Mutating an antibody Fv against a Citricoccus cytoplasmic protein

The target was a cytoplasmic protein from Citricoccus: MSQDPTETDGDLYATIFENEKVRVLEYRDTPGTRTHKHHHGDSLMVTLSDFQREITVAGSTRPVPLAANQVQWLPAQDHVGHNVGTTDTHVLFVELK

The starting Fv, with each chain numbered sequentially: VH: EVQLVESGGGLIQPGGSLRLSCAASGLNFSLERMHWVRQAPGKGLEWVSVLFLDIITYYADSVKGRFTISRNNSKNTLYLQMNSLRAEDTAIYYCARDYVNYFDSWGQGTLVTVSS VL: DIQMTQSPSSVSASVGDRVTITCRASQGRSYSYAWYQQKPGKAPQLLIYAASNLYSGVPPRFSGSGSGTDFTLTITSLQPEDFASYYCQQVGRLPKYTFGGGTKVEIK

Every structure here was predicted, and every binding outcome was inferred from those predictions rather than measured.

1. The first mutant combined heavy L31Q and light S32L. Heavy Leu31 had grazed target Glu26, Arg28, Leu48 and His90, and light Ser32 had grazed target Thr6. Introducing the pair was predicted to lower binding sharply relative to the start. No reliable pose emerged, so contacts could not explain the loss.

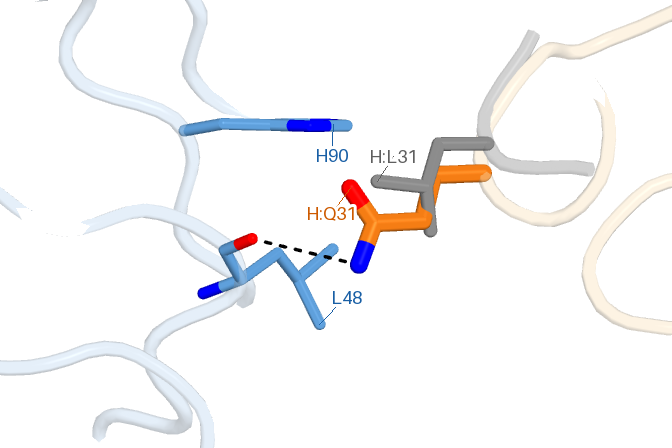
Heavy L31Q is shown with the old side chain in gray, the new one in orange, and target Leu48 and His90 in blue. Each close-up shows one of several predicted models, with close polar atoms joined by dashes; the description keeps to bonds found in a majority of the models.

2. Heavy Y99L and light P95F replaced residues that lay against target Arg28 and Ile16, respectively. Carrying both, the binder formed a far weaker predicted interaction than the running best. It could not be placed with confidence; losing the tyrosine ring or the loop-stiffening proline may have been responsible.

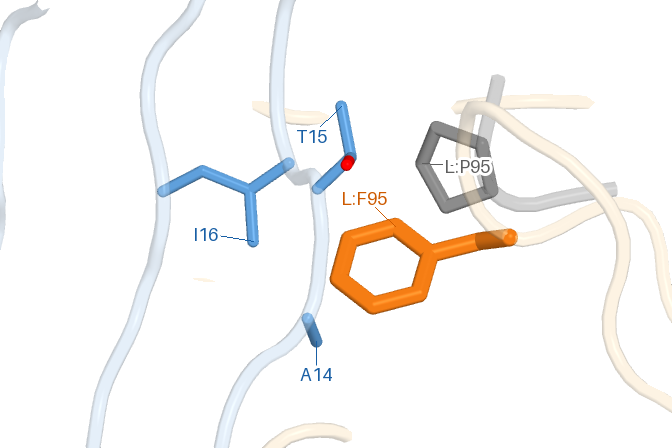
Light P95F is shown with target Ala14, Thr15 and Ile16.

3. Heavy L31V shortened the leucine that skimmed target Leu48 and His90, while light S30G removed a serine with no lasting contact. With both present, the modelled hold tightened, and this mutant became the running best. Heavy Val31 settled against target His90, light Gly30 brushed target Thr6 and Glu7, and heavy Tyr99 gained a hydrogen bond to target Asp88. The compact valine plausibly fitted better, though the glycine may have contributed.

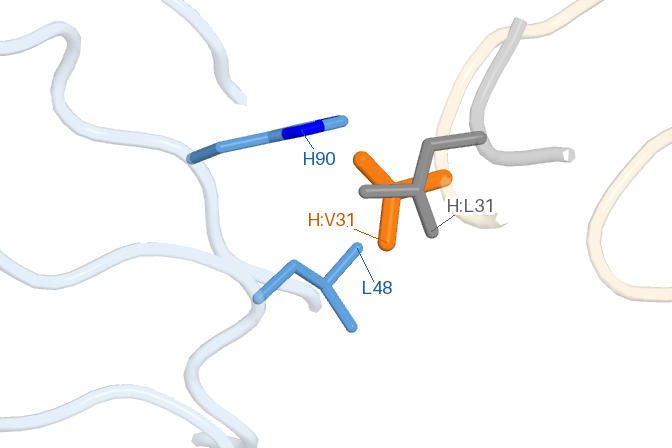
Heavy L31V is shown with target Leu48 and His90.

4. Heavy R97K changed an arginine close to the like-charged target Arg28, and light N53L changed an asparagine in marginal contact with target Asp11. According to the structural model, the pair greatly decreased binding. Lysine kept the positive charge, but without a dependable pose the cause remained unclear.

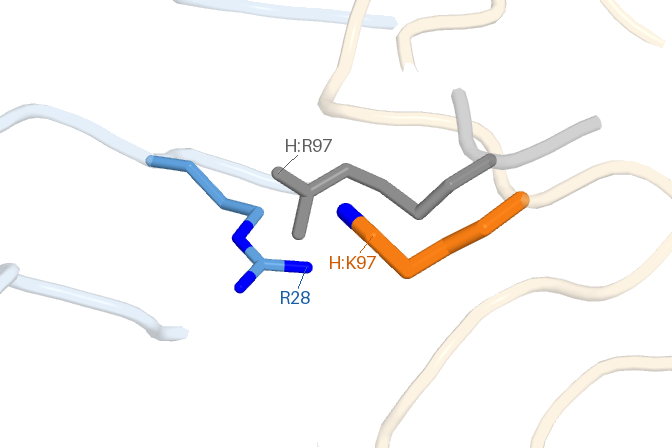
Heavy R97K is shown with target Arg28.

5. Heavy R33K, heavy D98A and light Y31S came together. Only heavy Arg33 had a steady contact, a salt bridge to target Glu26. Introducing the three raised predicted binding, and all were kept. Heavy Lys33 preserved the bridge and also packed against that glutamate, while heavy Asn101 regained contact with target Ala14. Lysine may have fitted the site better, although the other mutations, still without steady contacts, could have acted through loop shape.

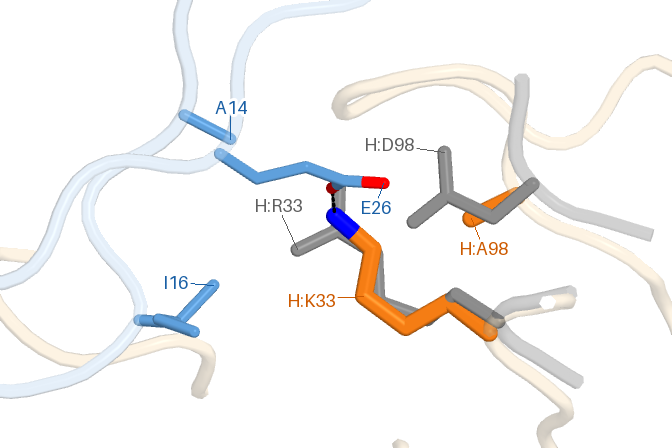
Heavy R33K and D98A are shown with target Ala14, Ile16 and Glu26.

6. Heavy I56F replaced an isoleucine that just reached target Ile16, and light K96T replaced a lysine with no stable contact. The resulting interaction was predicted to be stronger than that of the running best, and both were carried forward. Heavy Phe56 covered target Ile16 and Phe17, while heavy Val31 and Leu53 gained packing on target Leu48 and Leu92, respectively. Light Thr96 found no partner, so fuller coverage of these hydrophobic strand residues was the likelier reason.

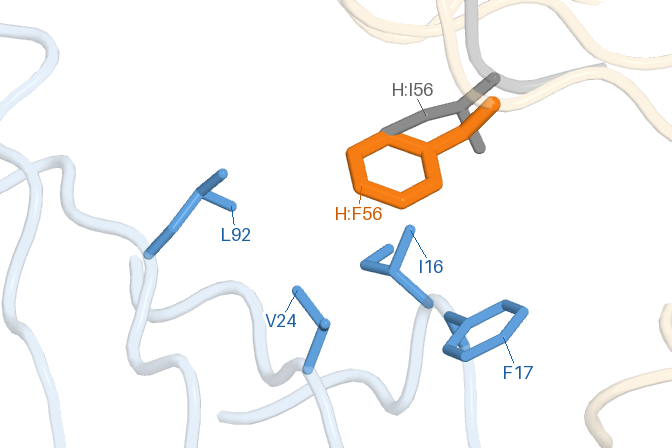
Heavy I56F is shown with target Ile16, Phe17, Val24 and Leu92.

7. Heavy Y58M and N101A replaced residues that hydrogen-bonded to the target backbone at Ile16 and Tyr13, respectively. With both present, the computed hold stayed about the same, and neither was adopted. Both bonds vanished, but heavy Tyr102 and light Gly92 gained others, to target Gly10 and Thr15, which may have compensated.

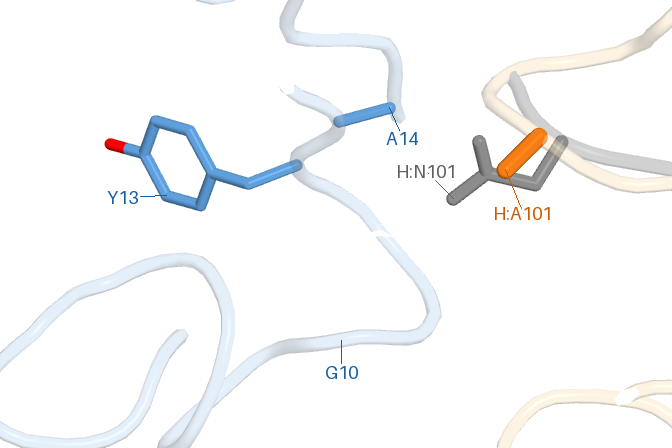
Heavy N101A is shown with target Gly10, Tyr13 and Ala14.

8. Heavy Y99T and V100W altered two CDR-H3 residues resting on target Arg28. The tyrosine also hydrogen-bonded to target Asp29 and Asp88, and the valine touched target Leu12, Tyr13 and Ala14. In the model, binding decreased steeply. The threonine hardly reached the arginine, and the tryptophan made new backbone hydrogen bonds but lost target Tyr13 and Ala14. Those bonds apparently could not replace the original fit.

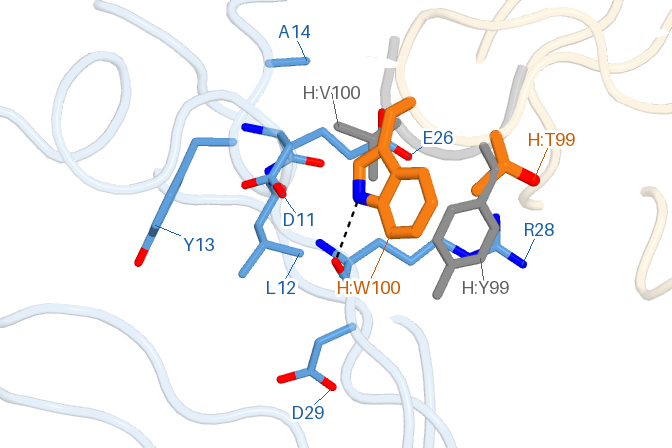
Heavy V100W and Y99T are shown with target residues including Leu12, Tyr13, Ala14 and Arg28.

9. Heavy Y58I and N101Y changed the residues bonded to the backbone of target Ile16 and Tyr13. Introducing them lowered predicted binding. Heavy Ile58 made no lasting contact, while heavy Tyr101 stayed on target Ala14 and bonded to the backbone of target Thr15. Mutant 7 had tolerated losing the same original bonds, so side-chain shape or poorer compensation probably mattered here.

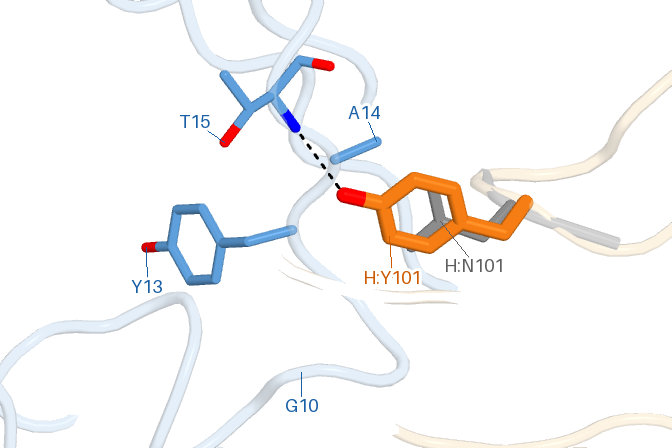
Heavy N101Y is shown with target Gly10, Tyr13, Ala14 and Thr15.

10. Heavy T57I replaced a threonine without steady contacts, and heavy Y102R replaced a tyrosine that by now only brushed target Gly10 and Asp11. Carrying both, the binder formed a stronger predicted interaction and became the running best. Heavy Arg102 hydrogen-bonded to the backbone of target Asp11, while heavy Ile57 found no partner. Positive charge may have suited this acidic loop, although no salt bridge appeared and heavy Tyr99 and Asn101 lost their bonds to target Asp88 and Tyr13.

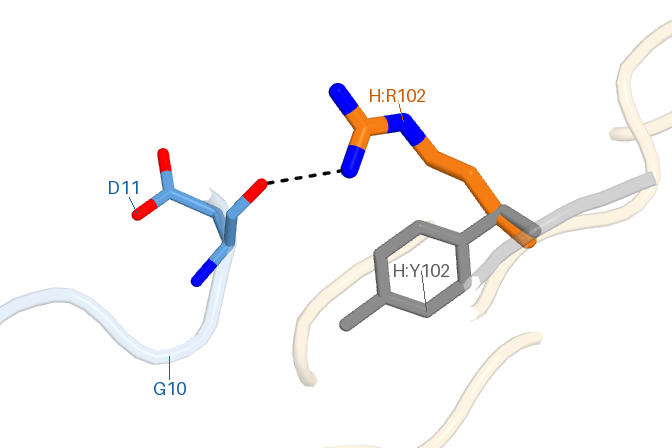
Heavy Y102R is shown with target Gly10 and Asp11.

11. This mutant combined heavy F52Y, heavy Y58F and light L94I. Heavy Phe52 had sat on target Ile16, Glu26 and Leu92, heavy Tyr58 had bonded to target Ile16, and light Leu94 had grazed target Glu18. With all three present, the expected hold was little changed, and the running best stood. Heavy Tyr52 kept the packing and added a hydrogen bond to target His90, heavy Phe58 traded its bond for contact with target Phe17, and light Ile94 leaned on target Glu18. Gains and losses seemingly cancelled.

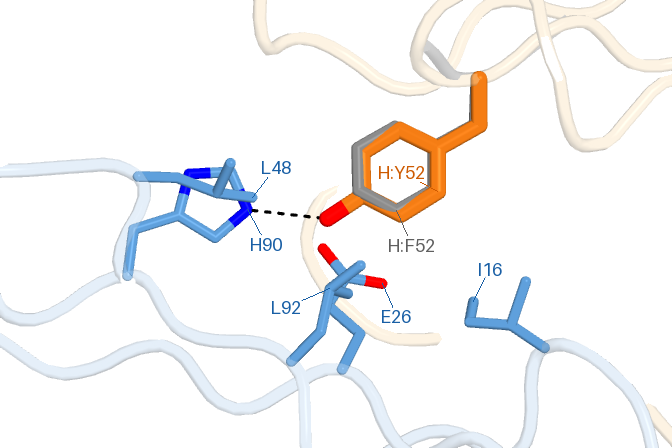
Heavy F52Y is shown with target Ile16, Glu26, Leu48, His90 and Leu92.

12. Heavy F52N and L53S put small polar groups in place of side chains that together covered target Ile16, Glu26, Leu48 and Leu92. According to the model, binding decreased greatly. Heavy Asn52 retained only target Ile16, and heavy Ser53 held nothing steadily. Uncovering the hydrophobic patch was the likely cost.

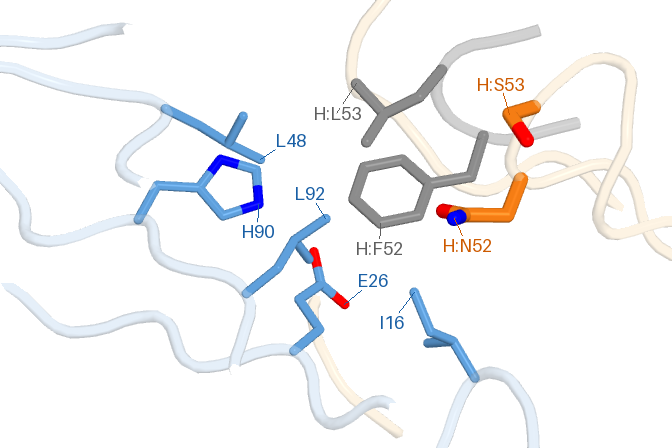
Heavy F52N and L53S are shown with target Ile16, Glu26, Leu48, His90 and Leu92.

13. Heavy Y58E, Y99H and V100F changed the tyrosine bonded to target Ile16 and the pair resting on target Arg28. Introducing them was predicted to lower binding severely. Heavy Glu58 lost contact, though heavy His99 still engaged the arginine. Heavy Phe100 left target Asp11 through Ala14 for target Asp29 and Thr30, and heavy Arg102 lost its backbone bond, suggesting that the larger ring did not fit the valine's niche.

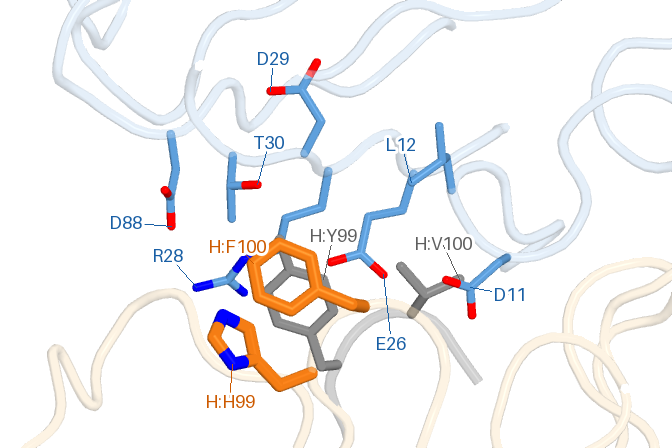
Heavy V100F and Y99H are shown with target residues including Asp11, Arg28, Asp29 and Thr30.

14. Heavy L53F, F56W and R102E came next. The leucine had touched target Leu48 and Leu92, the phenylalanine target Ile16 and Phe17, and the arginine target Asp11. This mutant's modelled interaction was weaker than that of the running best. Both new rings kept the old contacts, and heavy Trp56 added target Val24 and Leu92, but heavy Glu102 disengaged. Repulsion from the aspartate may have outweighed the extra packing.

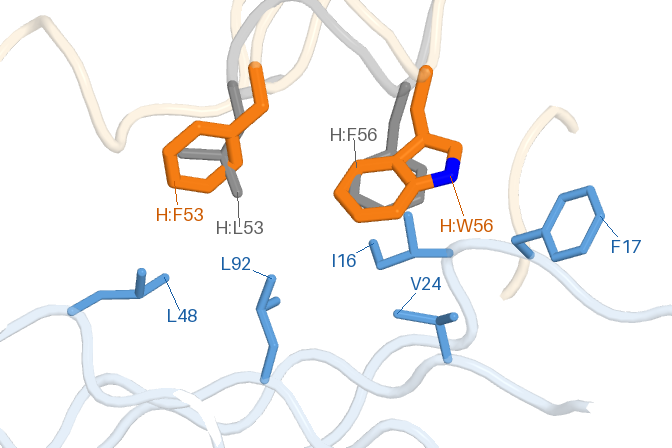
Heavy F56W and L53F are shown with target Ile16, Phe17, Val24, Leu48 and Leu92.

15. Heavy F52A and L53V trimmed the side chains covering target Ile16, Glu26, Leu48 and Leu92. With both present, the predicted hold loosened. Heavy Ala52 had no stable contact, and heavy Val53 only skimmed the patch. Hydrophobic character was apparently insufficient without reach.

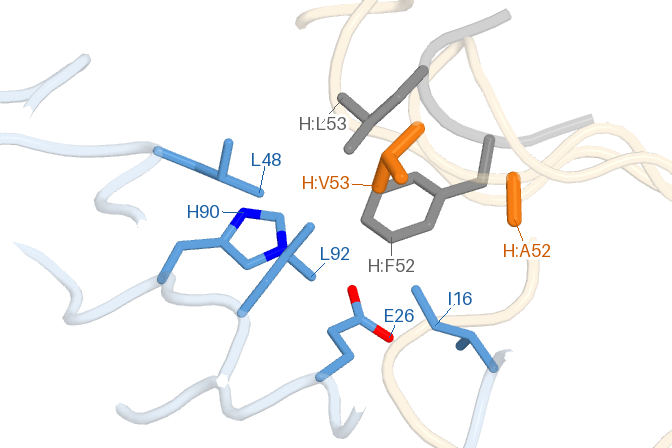
Heavy F52A and L53V are shown with target Ile16, Glu26, Leu48, His90 and Leu92.

16. Heavy F52K and light P95Y replaced two residues that pressed on target Ile16. According to the model, they decreased binding. Heavy Lys52 formed a salt bridge to target Glu26 and a hydrogen bond to target His90, but left target Ile16 and Leu92 and approached the positive target Arg28. Light Tyr95 spread along target Thr15 to Glu18. Lost hydrophobic packing and charge repulsion may have outweighed the new contacts.

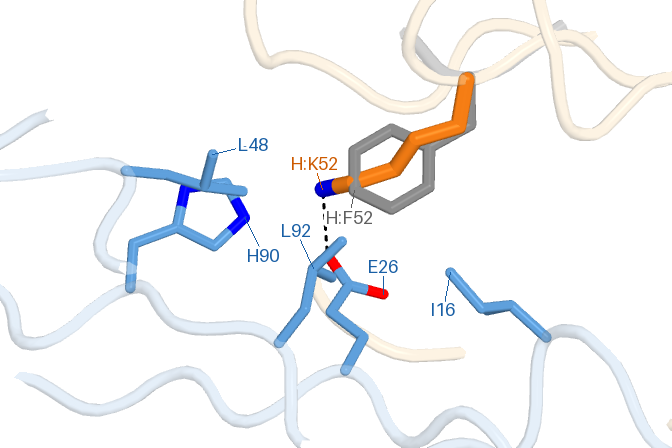
Heavy F52K is shown with target Ile16, Glu26, Leu48, His90 and Leu92.

17. Heavy Y99R and V100Q replaced the ring on target Arg28 and the valine nestled between that arginine and target Asp11 through Ala14. Introducing them lowered predicted binding. Heavy Arg99 brought like charges together, while heavy Gln100 made backbone hydrogen bonds but packed only against target Leu12. Repulsion and reduced packing were both plausible causes.

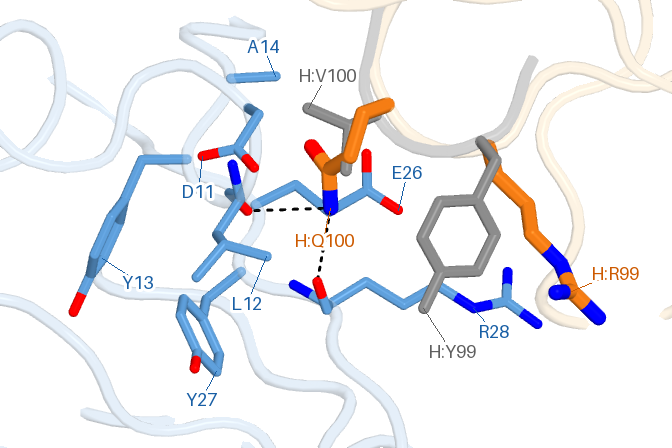
Heavy V100Q and Y99R are shown with target residues including Asp11, Leu12, Tyr13, Ala14 and Arg28.

The best design overall was mutant 10, predicted to bind far better than the start. It carried heavy L31V, R33K, I56F, T57I, D98A and Y102R, with light S30G, Y31S and K96T.

Its sequence: VH: EVQLVESGGGLIQPGGSLRLSCAASGLNFSVEKMHWVRQAPGKGLEWVSVLFLDIFIYYADSVKGRFTISRNNSKNTLYLQMNSLRAEDTAIYYCARAYVNRFDSWGQGTLVTVSS VL: DIQMTQSPSSVSASVGDRVTITCRASQGRGSSYAWYQQKPGKAPQLLIYAASNLYSGVPPRFSGSGSGTDFTLTITSLQPEDFASYYCQQVGRLPTYTFGGGTKVEIK

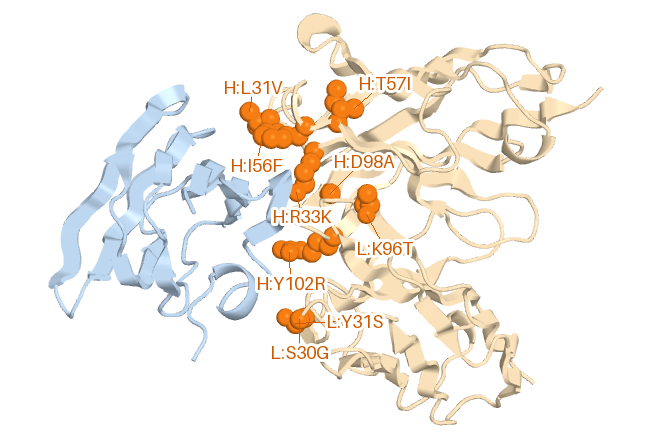
The final complex is shown with the target in pale blue, the binder in pale orange, and side chains that differ from the start as orange spheres.

The predictions favored an interface carried mainly by the heavy chain, although mutations always came in groups, so each positional preference is an inference. Over target Ile16, Phe17, Leu48, His90 and Leu92, they favored hydrophobic cover: valine at heavy 31, phenylalanine or tyrosine at heavy 52, leucine at heavy 53, phenylalanine at heavy 56 and proline at light 95. Beside that patch, heavy Lys33 and Glu32 supplied opposite charges for target Glu26 and Arg28. In CDR-H3, they favored heavy Tyr99 on target Arg28, compact heavy Val100 against target Asp11 through Ala14, and heavy Arg102 at the backbone of target Asp11. Heavy 58 and 101 tolerated some replacements but showed no predicted gain.

The models argued against shrinking heavy 52 and 53, replacing heavy Tyr99, enlarging heavy Val100 or light Pro95, and placing positive charge at heavy 52 or 99 or negative charge at heavy 102. Heavy Arg97 seemed best left alone despite its like-charged neighbor. New hydrogen bonds generally did not rescue predicted binding once close packing at heavy 52 or 100 was lost.